# Nanobody mutations against a Nostoc bulb-type lectin domain-containing protein

Target, a bulb-type lectin domain-containing protein from Nostoc: MLYTGEYLFAATNQYLISPNGVYKAIQQSDGNFVLYADSTPLWASNVLDTSVYYTLMQTDCNLVSYNYSETPVWASNTAGLGSNCRLEVQNNGNLVIYTDSNVPVWATNTNR

Starting nanobody (numbered sequentially, not by an antibody scheme): QVQLVESGGGLVQAGDSLRLSCAASGRTVSFPIMGWFRQAPGKERERVASIISADGSTDYADSVKGRFTISRDNAKRTLYLQMNTLKPEDTAVYYCAARGPSGKLYWGQGTQVTVSS

In silico complex, binder last:
């Protein structure tokens, strides 16, 4: 899970993984944030700007990708929908942002 | 409340070195990423260097690679930029920047670096 205030850095292809090991959400070094089932892409941010530096789970519950110039290039657009939010890769292949009250506020809807 | 304060700018000759410092003060806000930016007259602000606090990884603009070194002293909450082999095109106001967990980008007030030929 990616908790509030935590980062995924693109340069090292940092990722989240489902507990069963099948699904990975990867902040790739090319800038794209991609959900995989093994090697098969299920969802992507489709960021065209390959200068993405990191993706941050913010205290306002917005998940935001910033480039090396510190300009936002992608967001979940969930600002203000909760507090202490987390991003979770689930065993069913869904990628979901939950509030601290377990309310889903964003999802890829890639669940099986 | 967090403040970033730069120091160490000045007037130097081409080929000289300068070391910029950025002191972070205020509450204990963790900054996983800090960096230096610069703005020359009539130009947009540009990235110079950045550092990731967790592993010390650095990244540099091509124009400064091999000449500038970013570093951090966690005990002093101080960010540094060592600038060697300075050129007239390095003349700019230099800014320290850090992104907090809210997504807020904190900026210093800037320090002038002027490199004469």
């Amino acid at each position: 899970m990616l908790y509030t205030g935590e980062y995924l850095f693109a340069a090292t292809n940092q990722y989240l993984i489902s507990p069963n090991g099948v699904y990975k959400a990867i902040q790739q070094s090319d800038g794209n944030f991609v959900l995989y089932a093994d090697s098969t892409p299920l969802w992507a941010s489709n960021v065209l700007d390959t200068s993405v530096y990191y993706t941050l789970m913010q205290t306002d519950c917005n998940l935001v990708s910033y480039n090396y110039s510190e300009t936002p290039v992608w967001a979940s657009n969930t600002a203000g929908l909760g507090s202490n939010c987390r991003l979770e890769v689930q065993n069913n292949g869904n990628l979901v942002i939950y509030t601290d009250s377990n309310v889903p506020v964003w999802a890829t809807n890639t669940n099986r | 409340q967090v403040q970033l304060v730069e120091s160490g700018g000045g007037l130097v000759q081409a080929g000289d070195s300068l070391r910029l410092s950025c002191a972070a003060s205020g509450r204990t806000v963790s900054f996983p990423i800090m960096g230096w930016f610069r703005q020359a007259p009539g130009k947009e602000r540009e990235r110079v260097a950045s550092i990731i606090s967790a592993d010390g990884s650095t990244d540099y603009a091509d124009s400064v690679k091999g000449r500038f070194t970013i570093s951090r002293d966690n005990a002093k909450r101080t960010l540094y930029l060592q600038m060697n082999t300075l050129k007239p095109e390095d003349t700019a106001v230099y800014y320290c920047a850090a992104r907090g967990p809210s997504g807020k980008l904190y900026w210093g007030q800037g320090t002038q670096v002027t490199v004469s030929s």

The structures and binding effects described here, however plausible, are computed predictions and not measurements.

1. G103E, in the binder's CDR3, is predicted to bind far worse than the starting design, which remains the reference for comparison. G103 only grazes target L56, Q58 and Y66, and with glutamate there the binder cannot be placed reliably. Glycine has no side chain to accommodate, so a likely cause is that this spot leaves little room for a long, charged one.

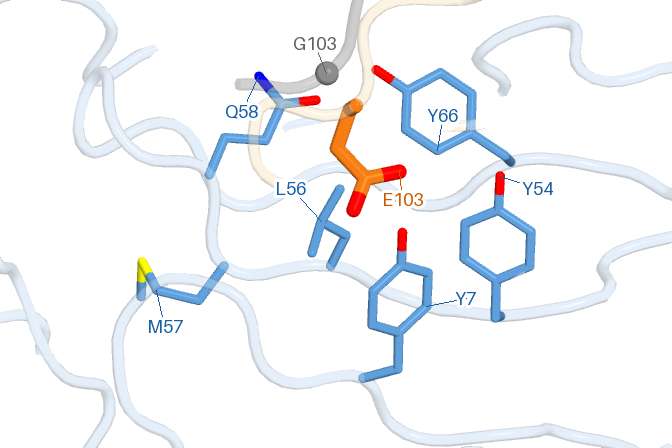
G103E overlaid on the reference pose near target L56, Q58 and Y66, with the old residue gray, the new one orange and target residues blue. Only one of the repeated predictions is pictured each time, with dashes for its possible hydrogen bonds; the text follows the consensus of the predictions, so the two can differ.

2. R99F/G103L/L105G makes predicted binding much weaker, and the reference stands. Binder R99 forms a salt bridge with target E70 and hydrogen bonds to target Y54 and the E70 backbone, while binder L105 rests against E70. Phenylalanine cannot supply those polar bonds, and glycine removes the L105 side chain. No dependable complex emerges, so the share of each CDR3 mutation is unknown.

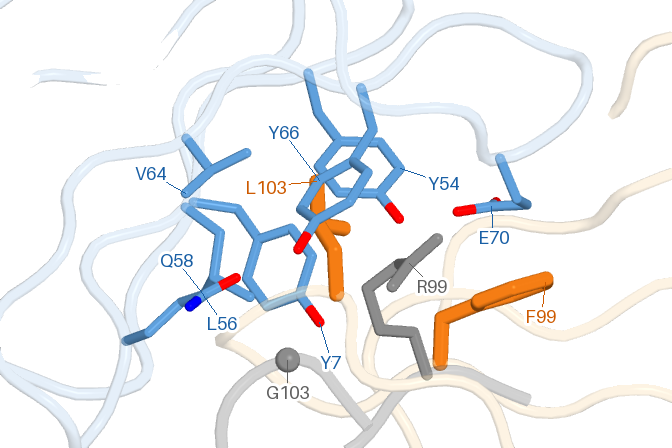
R99F and G103L overlaid on the reference pose, with target Y54, Q58, Y66 and E70.

3. R99Q/G100D/G103Y is predicted to be strongly deleterious and is dropped. Glutamine can still hydrogen bond, but lacks arginine's reach and the charge that pairs with target E70. Two binder glycines that lightly brush target L56 also gain side chains. Lost charge pairing and crowding are both plausible, though the candidate's placement is too uncertain to show either.

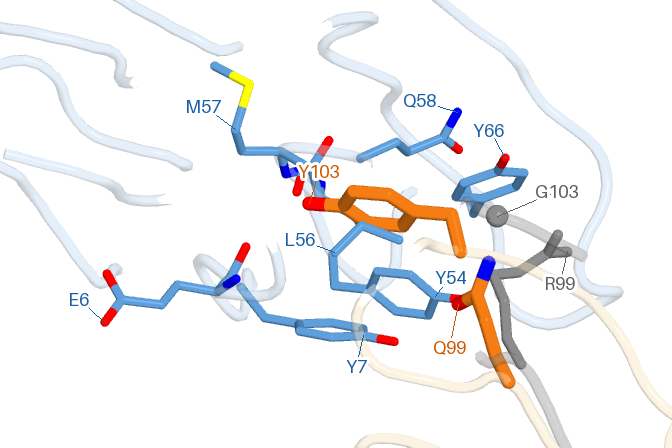
R99Q and G103Y overlaid on the reference pose, with target Y7, Y54, L56 and Y66.

4. With S50Y/I52L/P101E, predicted binding is far weaker, and the starting design stays the reference. In its CDR2, S50 hydrogen bonds to target Y53 and I52 lies against target F9; in CDR3, P101 makes a backbone-to-backbone hydrogen bond with target T59. Tyrosine may be too bulky for the serine's place, but there is no trustworthy model of the new contacts.

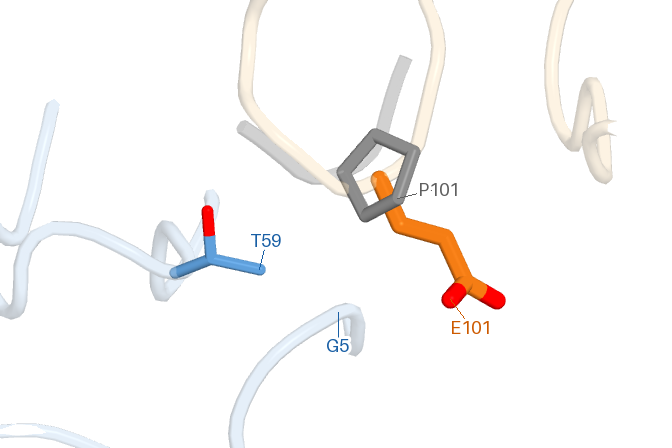
P101E beside target G5 and T59.

5. I52F/G100D/P101Y is predicted to bind better and becomes the reference. Where binder I52 meets only target F9, F52 meets Y7, F9, Y53 and Y54, an aromatic cluster that plausibly suits another ring. Binder Y101 keeps the backbone pairing with target T59, adds a backbone hydrogen bond to that residue and lies over target G5. D100 makes no lasting target contact. Elsewhere, binder R99 gains a hydrogen bond to target Y66 and the S102 backbone gains one to target Q58, while binder P32 and I33 lose target Y7, and I33 also loses F9. No single mutation can take the credit here.

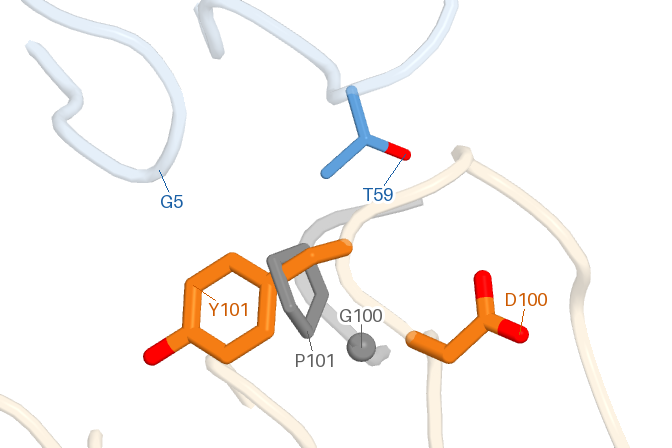
P101Y and G100D, with target G5 and T59.

6. F52G/R99I/Y101W is predicted to bind much worse than the new reference and is not kept. Glycine takes the binder's ring out of the target's aromatic cluster, and isoleucine cannot reproduce R99's polar bonds to target Y54, Y66 and E70. Either loss could matter. With no settled binding position for the candidate, the effect of tryptophan near target G5 cannot be read.

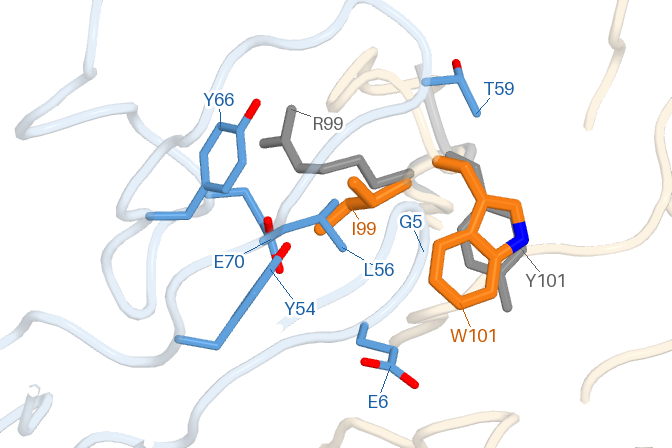
R99I and Y101W overlaid on the reference pose, with target G5, Y54, T59, Y66 and E70.

7. For F52Y/D59T/Y101F, predicted binding is far weaker, leaving the reference unchanged. The binder gains a hydroxyl at 52, loses one at 101, and gives up the aspartate that hydrogen bonds to target Y53. A hydroxyl may fit poorly among the target's rings, or the D59 bond may matter. The modelled complex is unreliable and does not explain why such modest changes cost so much.

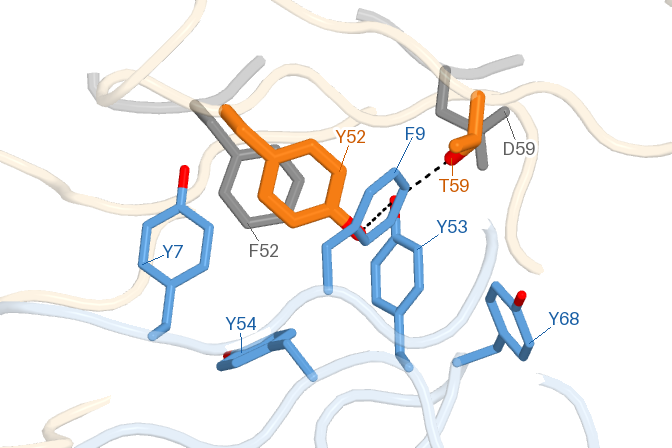
F52Y and D59T among target Y7, F9, Y53, Y54 and Y68.

8. I33N/S102N/G103H is predicted to be highly deleterious and is set aside. In the reference, binder I33 touches target Y54, the S102 backbone hydrogen bonds to target Q58 and T59, and G103 skims target Q58 and Y66. Asparagine makes a hydrophobic CDR1 contact polar, and larger residues at 102 and 103 could displace the CDR3 backbone. Both ideas are inferences, as the candidate has no well-defined position on the target.

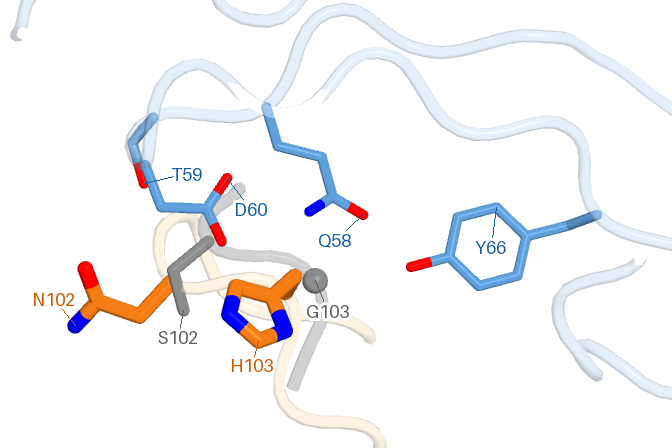
S102N and G103H near target Q58, T59, D60 and Y66.

9. I33V/A54L/Y101L gives stronger predicted binding, and all three mutations enter the reference. The shorter binder V33 retains only faint contact with target Y54 and E70, and binder L54 touches target Y7 as the alanine does. L101 trades contact with target G5 for contact with T59 and preserves the backbone hydrogen bonds. Binder S57 now reaches target F9, while R99 loses its close packing with target E70 but keeps the salt bridge. These small shifts do not reveal the source of the gain.

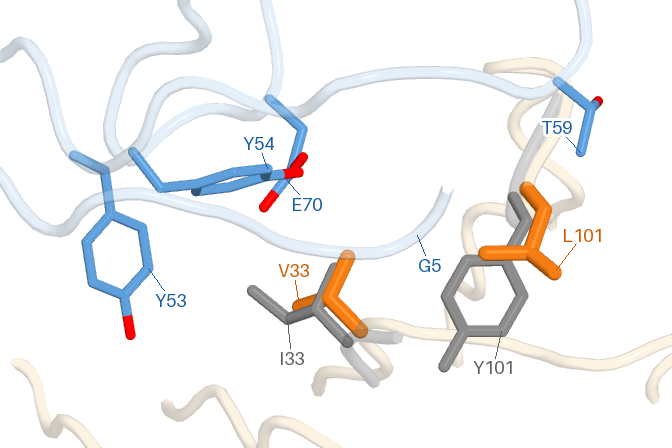
Y101L and I33V, with target G5, Y54, T59 and E70.

10. P32V is predicted to be beneficial and is carried forward. Proline at this CDR1 position scarcely reaches target L56, whereas valine sits against both Y7 and L56. As the only mutation, it accounts for the gain, probably because its branched hydrophobic side chain covers these nonpolar surfaces better. Freeing the backbone from the proline ring may also help.

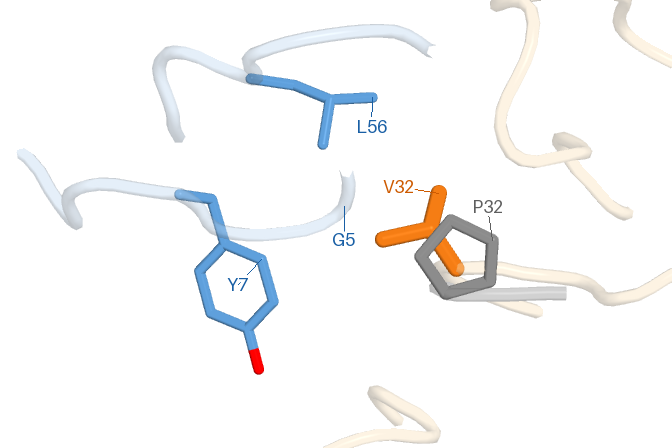
P32V beside target G5, Y7 and L56.

11. L101Y is predicted to bind better, so tyrosine returns to the reference. The backbone hydrogen bonds to target T59 persist, side-chain contact moves from T59 back to target G5, and binder framework residue F37 gains contact with target E70. A flat ring plausibly suits the exposed backbone at a glycine. The result suggests that candidate 9 owes its gain to I33V, A54L or both, although the background now differs.

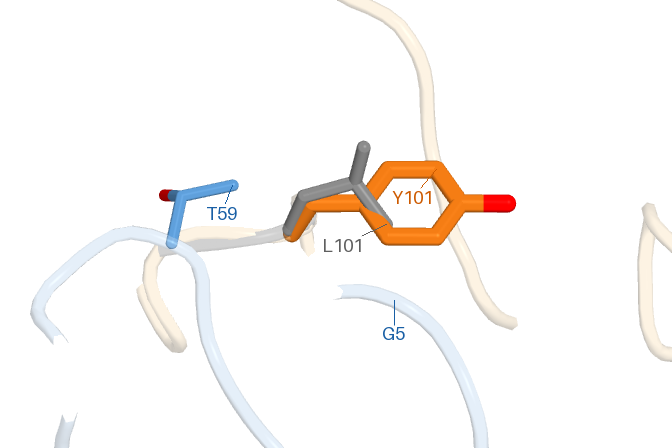
L101Y next to target G5 and T59.

12. F52I weakens predicted binding, and the reference keeps phenylalanine. Isoleucine still touches target Y7, F9 and Y53 but misses Y54. Binder D59 also stops resting against target Y53, and binder R99 loses its hydrogen bond to target Y66. This reversion isolates position 52 and suggests that the broader ring fills the cluster better and steadies neighboring contacts.

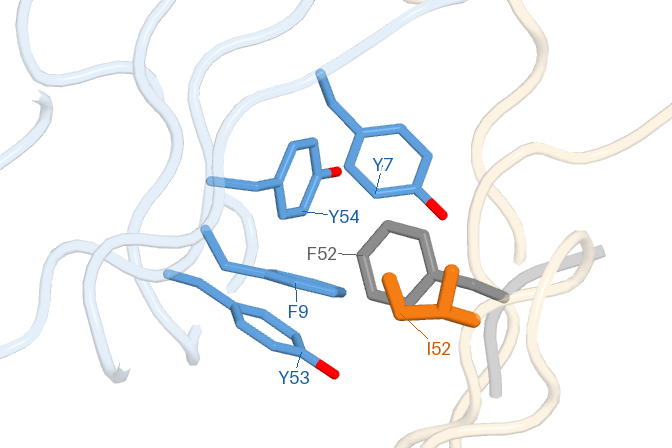
F52I among target Y7, F9, Y53 and Y54.

13. F52M/R99E/L105F is predicted to bind far worse and is discarded. Glutamate at binder position 99 would face target E70 with a like charge, turning a salt bridge into probable repulsion. The binder also swaps the ring at 52 for a flexible chain and enlarges L105, another neighbor of target E70. No credible binding arrangement is found, and the three effects cannot be separated.

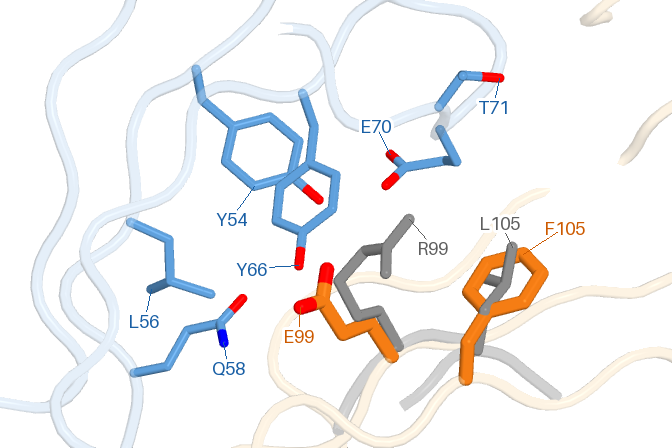
R99E and L105F overlaid on the reference pose, with target Y54, Y66, E70 and T71.

14. Predicted binding is much weaker with V32L/S57W/Y101T, so the reference holds. Binder L32 keeps contact with target Y7 and L56, and W57 touches target T12 as well as F9. T101 still meets target G5 and pairs with the T59 backbone, but loses the additional hydrogen bond to T59. Binder R99 loses its bond to target Y66, and binder S50 exchanges packing against target Y53 for a hydrogen bond. The lost bonds may contribute, but the contacts hardly explain so large a drop.

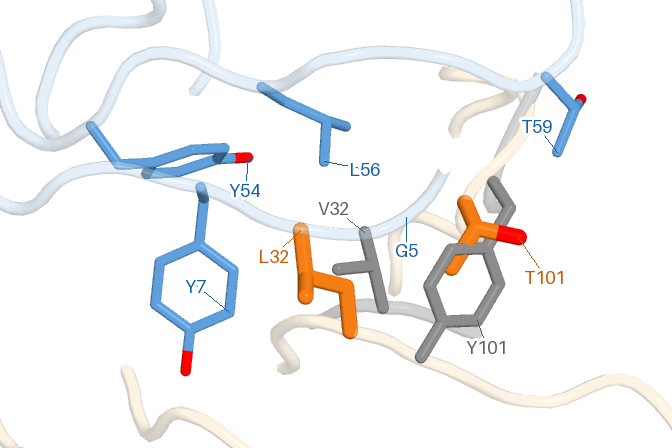
Y101T and V32L, with target G5, Y7, L56 and T59.

15. F52S is predicted to be severely deleterious and is not adopted. The binder can no longer be positioned with confidence. Small, polar serine presumably cannot span target Y7, F9, Y53 and Y54 as phenylalanine does. The penalty exceeds that of isoleucine, which fits a need for hydrophobic bulk here.

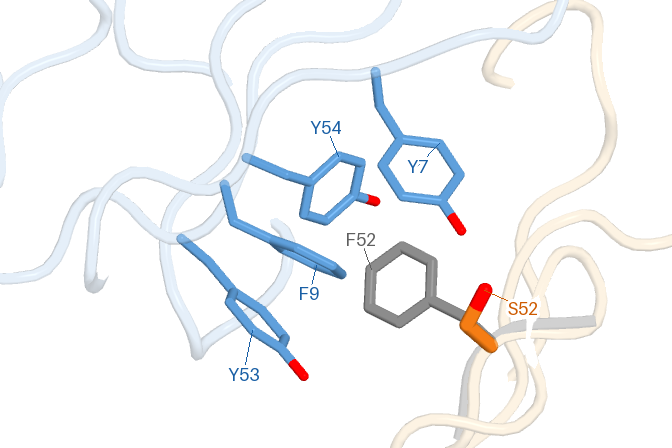
F52S overlaid on the reference pose, with target Y7, F9, Y53 and Y54.

16. F52K leaves predicted binding far weaker, and phenylalanine stays. Within the target's aromatic cluster, lysine touches only F9. Binder V33 gains contact with target Y54, but binder F37 and S57 lose target E70 and F9, respectively. Length alone seems insufficient: a narrow chain with a charged tip is probably a poor match for these rings.

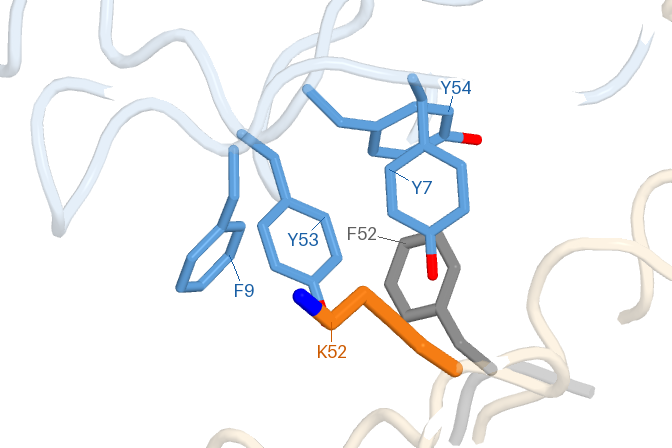
F52K with target Y7, F9, Y53 and Y54.

17. F52L/D55T/G103A is predicted to bind much worse, and the reference is retained. Binder L52 reaches the same target aromatics as F52, but T55 loses the hydrogen bond that D55 makes to target Y7, and A103 presses on target Q58. Binder R99 loses its hydrogen bonds to target Y54 and Y66, and binder F37 loses target E70, though binder S50 gains a bond to target Y53. Covering the cluster is apparently not enough. The lost polar bonds may explain the drop, but no one mutation can be blamed.

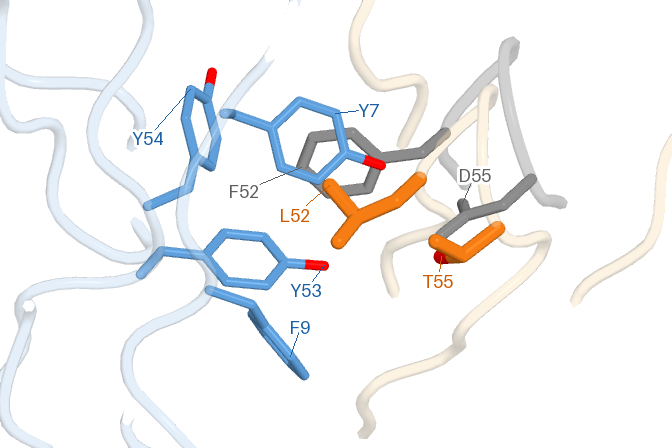
F52L and D55T, with target Y7, F9, Y53 and Y54.

The best design overall is candidate 11, which carries P32V/I33V/I52F/A54L/G100D/P101Y and is predicted to bind far better than the start, with a confidently modelled interface.

Its sequence: QVQLVESGGGLVQAGDSLRLSCAASGRTVSFVVMGWFRQAPGKERERVASIFSLDGSTDYADSVKGRFTISRDNAKRTLYLQMNTLKPEDTAVYYCAARDYSGKLYWGQGTQVTVSS

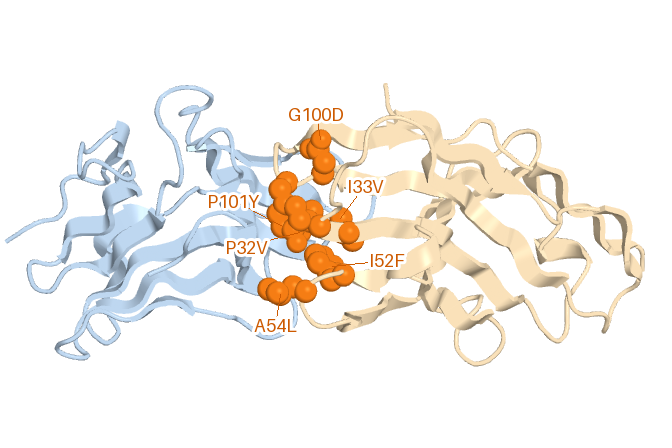
The whole final complex, with the target pale blue, the binder pale orange and side chains that differ from the start as orange spheres.

Against this target, the predictions favor three binder residues supported by single mutations: phenylalanine at 52 among target Y7, F9, Y53 and Y54; valine at 32 against target Y7 and L56; and tyrosine at 101 over target G5, with its backbone bonded to target T59. They also favor keeping arginine at 99, which links target Y54, Y66 and E70. Every candidate replacing it has far weaker predicted binding, though each carries other mutations too. In support, binder D55 hydrogen bonds to target Y7 and the S102 backbone to target Q58 and T59, while binder F37, R47 and L105 line the target loop from Y68 to E70.

The predictions disfavor a small polar or positively charged residue at binder position 52, and even isoleucine falls short of phenylalanine. They also favor leaving position 103 as glycine: every replacement tried comes with much weaker predicted binding, although only glutamate is tested alone.